# A three-helix minibinder against the terminase small subunit

An arginine projects from a helix of the terminase small subunit and meets the binder in two ways at once, pairing with acidic side chains while lying against an aromatic ring and a leucine. Around it, the target offers a helical surface of mostly small residues, a set of strands carrying further arginines, and a long helix near the end of its chain. The binder is a protein of 94 residues folded into three helices.

Target sequence: MTVKQLSLVKYAGEYFCTLADYTETRSTEGYSDSASVKSAVRTFVVKSDATKYISFRGEAQLKNIIQENKDNPHFHEEDFRGTRMGIIAWDMLEPLNNRFKENKEYKKAFAQFMKEANDYIEGQQSKESSDANETNDPTESRAIVIRTLRSELNRVDKEIEVRQINREKILQAINALESLEVE

Starting binder sequence: GRRTRRERLRQYRRMKRLLRRIKRESFRMFRLFFRAYEAGKITLEELDRYYDYMMELIDDMNDLIDDQYKTGKPSLRGLKRFYRNFKRNFLGML

The predicted pose of the binder on its target:
């Protein structure tokens, strides 16, 4: 009984499952191998909504993900040793489960993972709402507003970082296209 | 049958040459996505995600080639099939 431990990944304030973990939970029946299932899962998500699949390349990007998940008990850092990672938006898991047959060896593990991850996500959302409504003290109310604004600023700062990475990818694509025109 | 080491290396080199052509064709296909972005048909975020999808599939094909060489089972037909599926899927997203 050697099922892989599955990770819940927080990224830019939202939750994801890795493409690799999700693929392990799916049957290879009807496919040549697990790589074929992985390709089919990724294609399904991107065709449905390209924004629901995010790919990371390079150690710097993986370090940022690890840092964002330092307090996430459902994040398993040891699985993040590669130079590439793909993550799938949490709300794509239901359509994916309907499309791709489950690996029987993962039935219990995947059900437990989904329950624990969903409970954790709901708990985090309840914390945010509860903190916003805790006090009638004007000084404490101001402090709560400042904390909320700092949280929003952090989200904006993370979005800026993502956009800087996207800018580099676009420059790389332009350079590659310019090289092809010389050929 | 069994392949000689020379034939395995010859097949590996053929597959690497095909991958270079696949990369070129993939970037030419990506121009269509960039044109769609310029026309307002897709967002910048969507364009970025299509770029990542393309690059990840190219990396997967490279890994496939290297893994098949290590295991003694290079398959040019397999790579061509993978690329045909990728191409159909990618263009179908336009």
């Amino acid at each position: 009984m050697t099922v892989k431990q599955l990770s819940l990944v927080k990224y830019a304030g939202e939750y994801f499952c890795t493409l690799a973990d999700y693929t392990e939970t799916r049957s290879t029946e009807g496919y040549s191998d697990s790589a074929s299932v992985k390709s089919a899962v990724r294609t399904f998500v991107v065709k449905s909504d390209a924004t629901k699949y995010i790919s990371f390349r390079g150690e710097a990007q993986l370090k940022n993900i690890i840092q964002e998940n330092k307090d996430n008990p459902h994040f398993h850092e040891e699985d993040f040793r590669g130079t590439r990672m793909g993550i799938i938006a949490w709300d794509m898991l239901e359509p994916l489960n309907n499309r791709f047959k489950e690996n029987k060896e993962y039935k219990k593990a995947f059900a437990q993972f989904m329950k624990e991850a969903n409970d954790y996500i709901e708990g985090q959302q309840s914390k945010e709402s509860s903190d916003a409504n805790e006090t009638n003290d004007p000084t404490e109310s101001r402090a709560i507003v400042i904390r909320t604004l700092r949280s929003e600023l952090n989200r904006v700062d993370k979005e800026i970082e993502v956009r800087q990475i996207n800018r580099e990818k676009i420059l790389q694509a332009i350079n590659a296209l310019e090289s092809l025109e010389v050929e | 049958g069994r392949r000689t080491r020379r034939e395995r290396l010859r097949q590996y080199r053929r597959m690497k040459r095909l991958l270079r052509r696949i990369k070129r064709e993939s970037f030419r296909m990506f121009r269509l996505f960039f044109r769609a972005y310029e026309a307002g048909k897709i967002t910048l975020e969507e364009l970025d995600r299509y770029y990542d999808y393309m690059m990840e599939l190219i990396d997967d094909m490279n890994d496939l080639i290297d893994d098949q060489y290590k295991t003694g089972k290079p398959s040019l037909r397999g790579l061509k099939r993978f690329y045909r599926n990728f191409k159909r899927n990618f263009l179908g997203m336009l």

All structures and binding effects described here are inferred by computation, and none is measured.

The arginine is target Arg42. The binder's second helix runs past it and supplies most of the interface, while the first helix lies against target Ala173, Leu177 and Leu180, and the third reaches target Thr43, Val46 and Lys47. Each mutant is made from the running best and compared with it, beginning with the starting design.

## The second helix beside target Arg42, Val46 and Ala50

Binding with Y50W is predicted to worsen sharply. Binder Tyr50, on the second helix, rests against target Val46 and Ala50, whereas the tryptophan mutant cannot be placed reliably on the target. The double ring may be too large for this patch of small nonpolar side chains, although there are no dependable new contacts to confirm it.

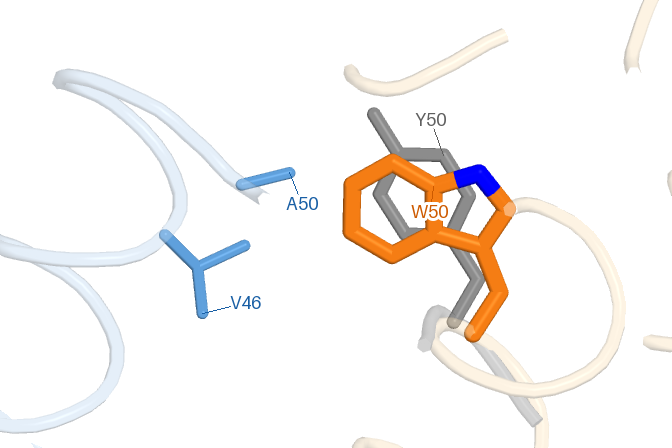
Y50W beside target Val46 and Ala50, with the old side chain in gray, the new one in orange and target residues in blue. Here and below, any dashes link polar atoms that lie close in one sampled model; some don't hold up in repeat predictions, and the text doesn't count them.

The Y53H mutant is computed to bind far more weakly than the running best. Binder Tyr53, a turn further along, lies against target Arg42 and Val46 and hydrogen-bonds to Thr43. Histidine touches the same residues but shifts its hydrogen bond to Arg42, and contacts with target Asn166 and Leu180 disappear elsewhere. The smaller ring probably cannot combine tyrosine's broad packing with its reach toward Thr43.

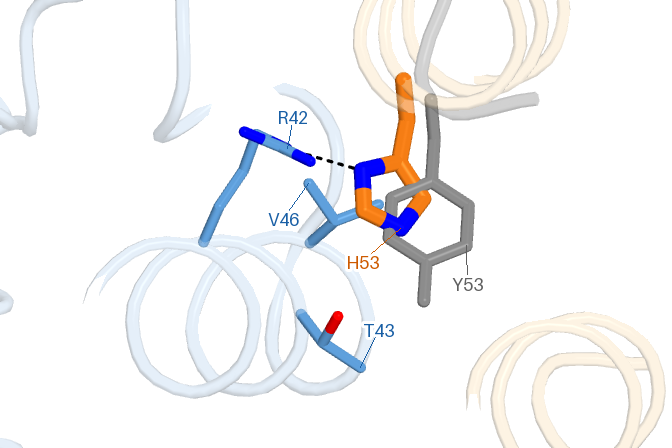
Y53H with target Arg42, Thr43 and Val46.

For R49V, the prediction comes down to essentially unaffected binding. Arg49, also on the binder's second helix, contacts target Ala50 and Ile54, while valine contacts Val46 and Ala50. Elsewhere, salt bridges form with target Lys169 and Arg57 as the one with Glu181 is lost, so gains and losses may cancel. A positive charge appears dispensable here, but with no clear advantage for valine, Arg49 stays.

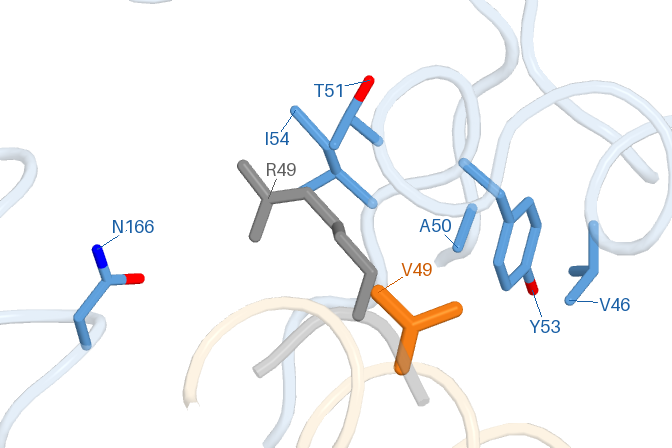
R49V among target Val46, Ala50, Thr51 and Ile54.

Carrying D60Y, the binder is expected to bind far worse than the running best. Asp60, toward the far end of its second helix, forms salt bridges with target Arg42 and Arg84. With tyrosine, no convincing bound arrangement emerges. A likely cause is that a bulky neutral ring replaces the carboxylate that compensates these neighbouring positive charges.

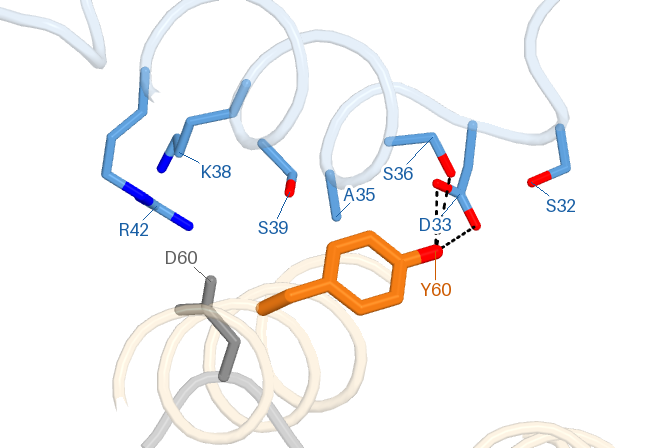
D60Y near target Ala35, Ser36, Lys38, Ser39 and Arg42.

If the binder is given Y50L, it is predicted to bind the target less well. Leucine only grazes target Val46 and gives up tyrosine's contact with Ala50. Elsewhere, binder Arg81 gains a hydrogen bond to target Ser32, and binder Arg24 leaves target Leu180. Taken with Y50W, this suggests a preference for size, with leucine covering too little and tryptophan needing too much room.

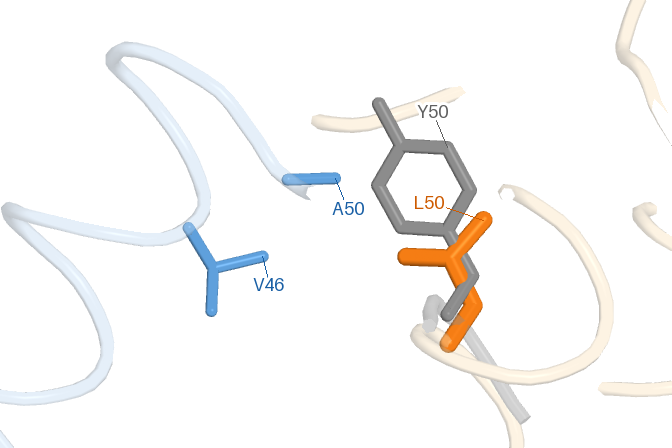
Y50L beside target Val46 and Ala50.

Modelled binding with R49L falls steeply. Arginine lies against target Ala50 and Ile54, but the leucine mutant yields no trustworthy complex. Loss of charge alone is an unlikely explanation, since valine is tolerated. Leucine branches one carbon further from the backbone, which might matter, but the contacts do not explain the difference.

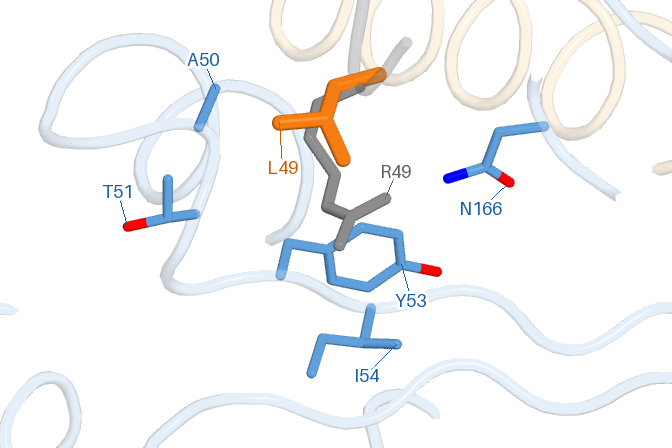
R49L with target Ala50, Thr51, Tyr53, Ile54 and Asn166.

On evaluation, Y53D gives a binder with far weaker predicted binding than the running best, and no well-defined position on the target. Aspartate removes the ring that covers target Arg42 and Val46 and is probably too short to reproduce the hydrogen bond to Thr43. A nearby arginine is apparently not enough to make an acid suitable. The starting design remains the running best.

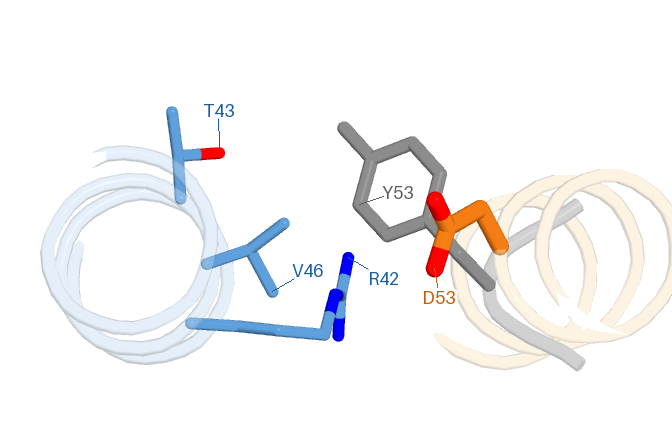
Y53D with target Arg42, Thr43 and Val46.

## The strands around target Ser55 and Arg57

The computed verdict on E56D is greatly improved binding. Glu56, in the middle of the binder's second helix, forms a salt bridge with target Arg42 and both touches and hydrogen-bonds to the target's own Tyr53. Aspartate keeps those Tyr53 interactions and still touches Arg42, but its salt bridges now go to target Arg57 and Arg84, and it adds a hydrogen bond to Ser55. Binder Arg49 loses contact with target Ile54.

The charge is unchanged, so the gain probably comes from geometry: a side chain shorter by one methylene holds its carboxylate where the polar groups of the strands converge. The E56D mutant becomes the running best.

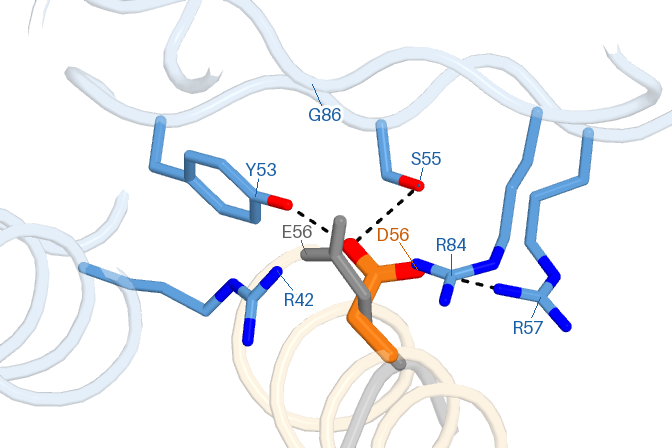
E56D among target Arg42, Tyr53, Ser55, Arg57 and Arg84.

## Along the target helix from Ser39 to Thr51

With F82Y added, the binder is predicted to bind much like the running best. Phe82, on its third helix, touches target Ser39, and tyrosine does the same without gaining a hydrogen bond to the target. Binder Arg49 regains its contact with target Ile54. The extra hydroxyl seems to contribute little, and Phe82 is retained.

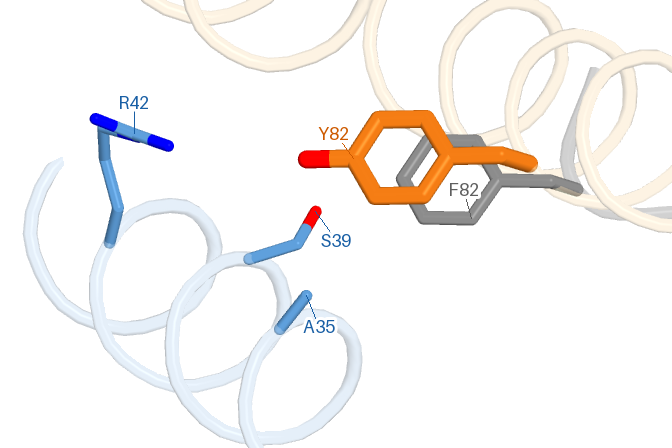
F82Y near target Ala35, Ser39 and Arg42.

Given Y53N, the binder is expected to hold the target far more weakly. Asparagine still touches target Arg42 and Val46 and hydrogen-bonds to Arg42, but it loses Thr43 entirely. Despite new contacts with target Ser36 and Lys38, the salt bridge from binder Asp56 to target Arg84 also goes, as does the hydrogen bond from binder Asn89 to target Lys47. Like histidine and aspartate, asparagine seems too small to do tyrosine's work.

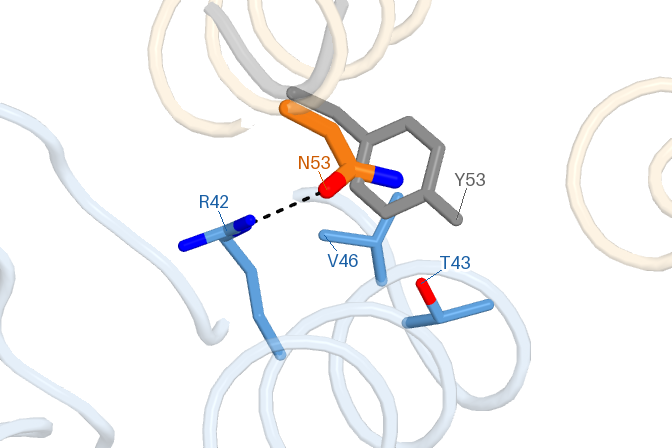
Y53N with target Arg42, Thr43 and Val46.

Binding with R49W is computed to deteriorate markedly. In the running best, binder Arg49 contacts target Ala50 and Thr51, and tryptophan keeps only Ala50. Nearby, binder Glu45 parts from target Thr51 and binder Tyr50 from target Val46, while the first helix gains contacts with target Ile174, Glu178 and Glu181. The large ring may shift the binder's seating. Perhaps this position accepts slender arginine or compact valine more easily than side chains that broaden where leucine and tryptophan do.

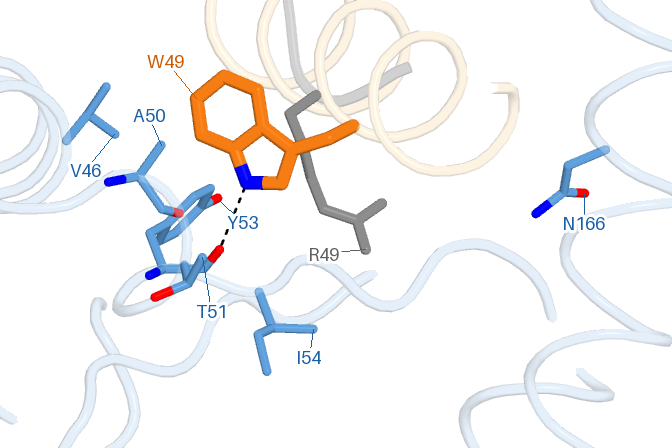
R49W among target Val46, Ala50, Thr51 and Ile54.

The M93W mutant, as modelled, binds more weakly than the running best. Met93, near the end of the binder's third helix, lies against target Val46 and Lys47. Tryptophan keeps both and adds Thr43, but binder Asn89 loses its hydrogen bond to target Lys47, and binder Arg24 leaves target Leu180. Flexible methionine may conform to this surface better than a rigid ring, even one that touches more of it.

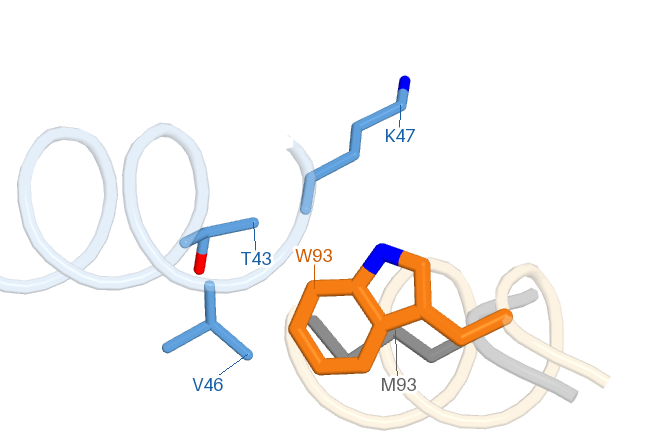
M93W beside target Thr43, Val46 and Lys47.

## The polar surface from target Arg84 to Ser39

For D56M, the predicted result is much poorer binding. Methionine touches target Ser55, Arg57 and Arg84, but it replaces neither aspartate's salt bridges to those arginines nor its hydrogen bonds to target Tyr53 and Ser55. Filling the space appears to be worth little when the surrounding polar groups lose their partner.

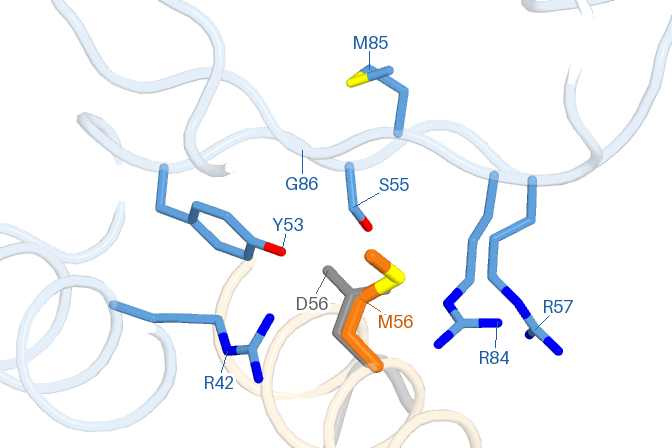
D56M among target Arg42, Tyr53, Ser55, Arg57 and Arg84.

Carrying D56Y, the binder is computed to bind far worse than the running best, and its placement on the target becomes uncertain. Tyrosine removes the charge that pairs with target Arg57 and Arg84 and adds considerable bulk. Together, glutamate, methionine and tyrosine suggest that this position needs both a negative charge and a short side chain. Asp56 is kept.

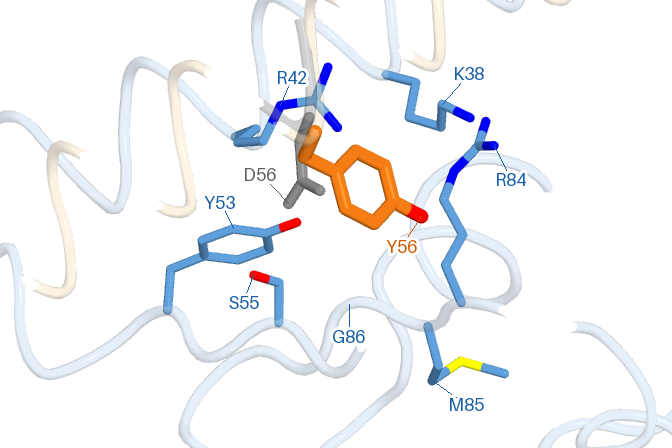
D56Y with target Lys38, Arg42, Tyr53, Ser55 and Arg84.

If the binder is given F82A, it is expected to bind about as well as before. Alanine loses phenylalanine's contact with target Ser39 and makes no lasting contact of its own. Elsewhere, binder Arg49 regains target Ile54, while binder Glu46 approaches the like-charged target Asp49. Since neither extending nor removing the ring matters much, position 82 appears peripheral. The running best still carries E56D alone.

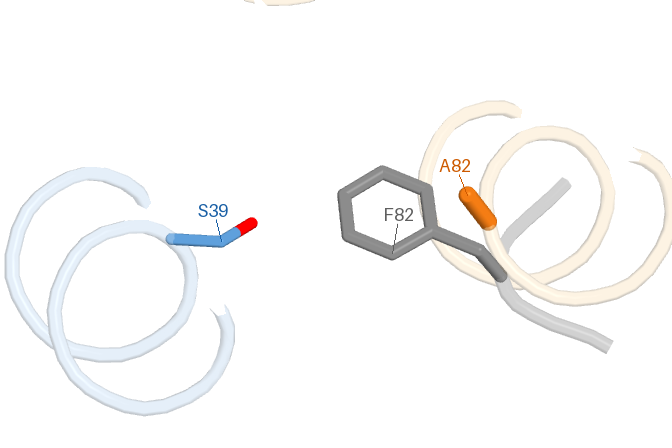
F82A beside target Ser39.

Binding with L57E is predicted to improve. Leu57, on the binder's second helix, simply rests against target Arg42. Glutamate preserves that contact, adds a salt bridge to the same arginine, and touches and hydrogen-bonds to target Ser39. Binder Asp60 also comes against target Lys38. Glutamate plausibly suits the site because its methylenes supply some of leucine's packing while its carboxylate engages the polar surroundings. The mutation is kept.

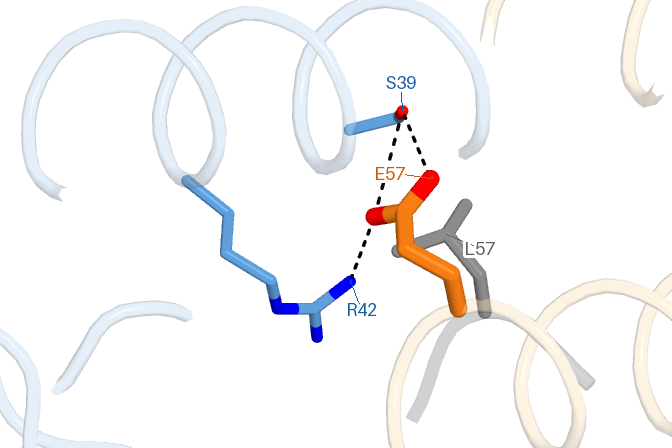
L57E with target Ser39 and Arg42.

## The interface as a whole

The best design of the series is E56D+L57E. It is predicted to bind far better than the starting design, and its interface is modelled with confidence.

Final binder sequence: GRRTRRERLRQYRRMKRLLRRIKRESFRMFRLFFRAYEAGKITLEELDRYYDYMMDEIDDMNDLIDDQYKTGKPSLRGLKRFYRNFKRNFLGML

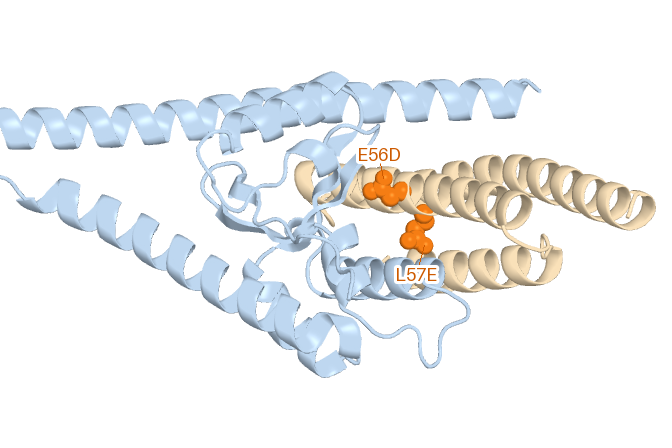
The whole final complex, with the target in pale blue, the binder in pale orange and the side chains changed by E56D+L57E as orange spheres.

The predictions favor a binder whose second helix presents an acidic face to target Arg42, Arg57 and Arg84. Binder position 56 does best with aspartate, which reaches Arg57 and hydrogen-bonds to target Tyr53 and Ser55. Position 57 prefers glutamate to leucine, and position 60 prefers aspartate to tyrosine. Binder Asp52, Asp59 and Asp63 also form salt bridges, and the first helix contacts the target's long helix, although no mutation tests these directly.

Beside the acidic face, the predictions favor tyrosine at binder positions 50 and 53, the first covering target Val46 and Ala50, the second spanning Arg42, Thr43 and Val46. Position 49 accepts arginine or valine, position 93 prefers methionine to tryptophan, and position 82 is permissive. The changes to avoid are neutral replacements for binder Asp56 or Asp60, smaller polar residues in place of binder Tyr53, and leucine or tryptophan at positions 49 and 50.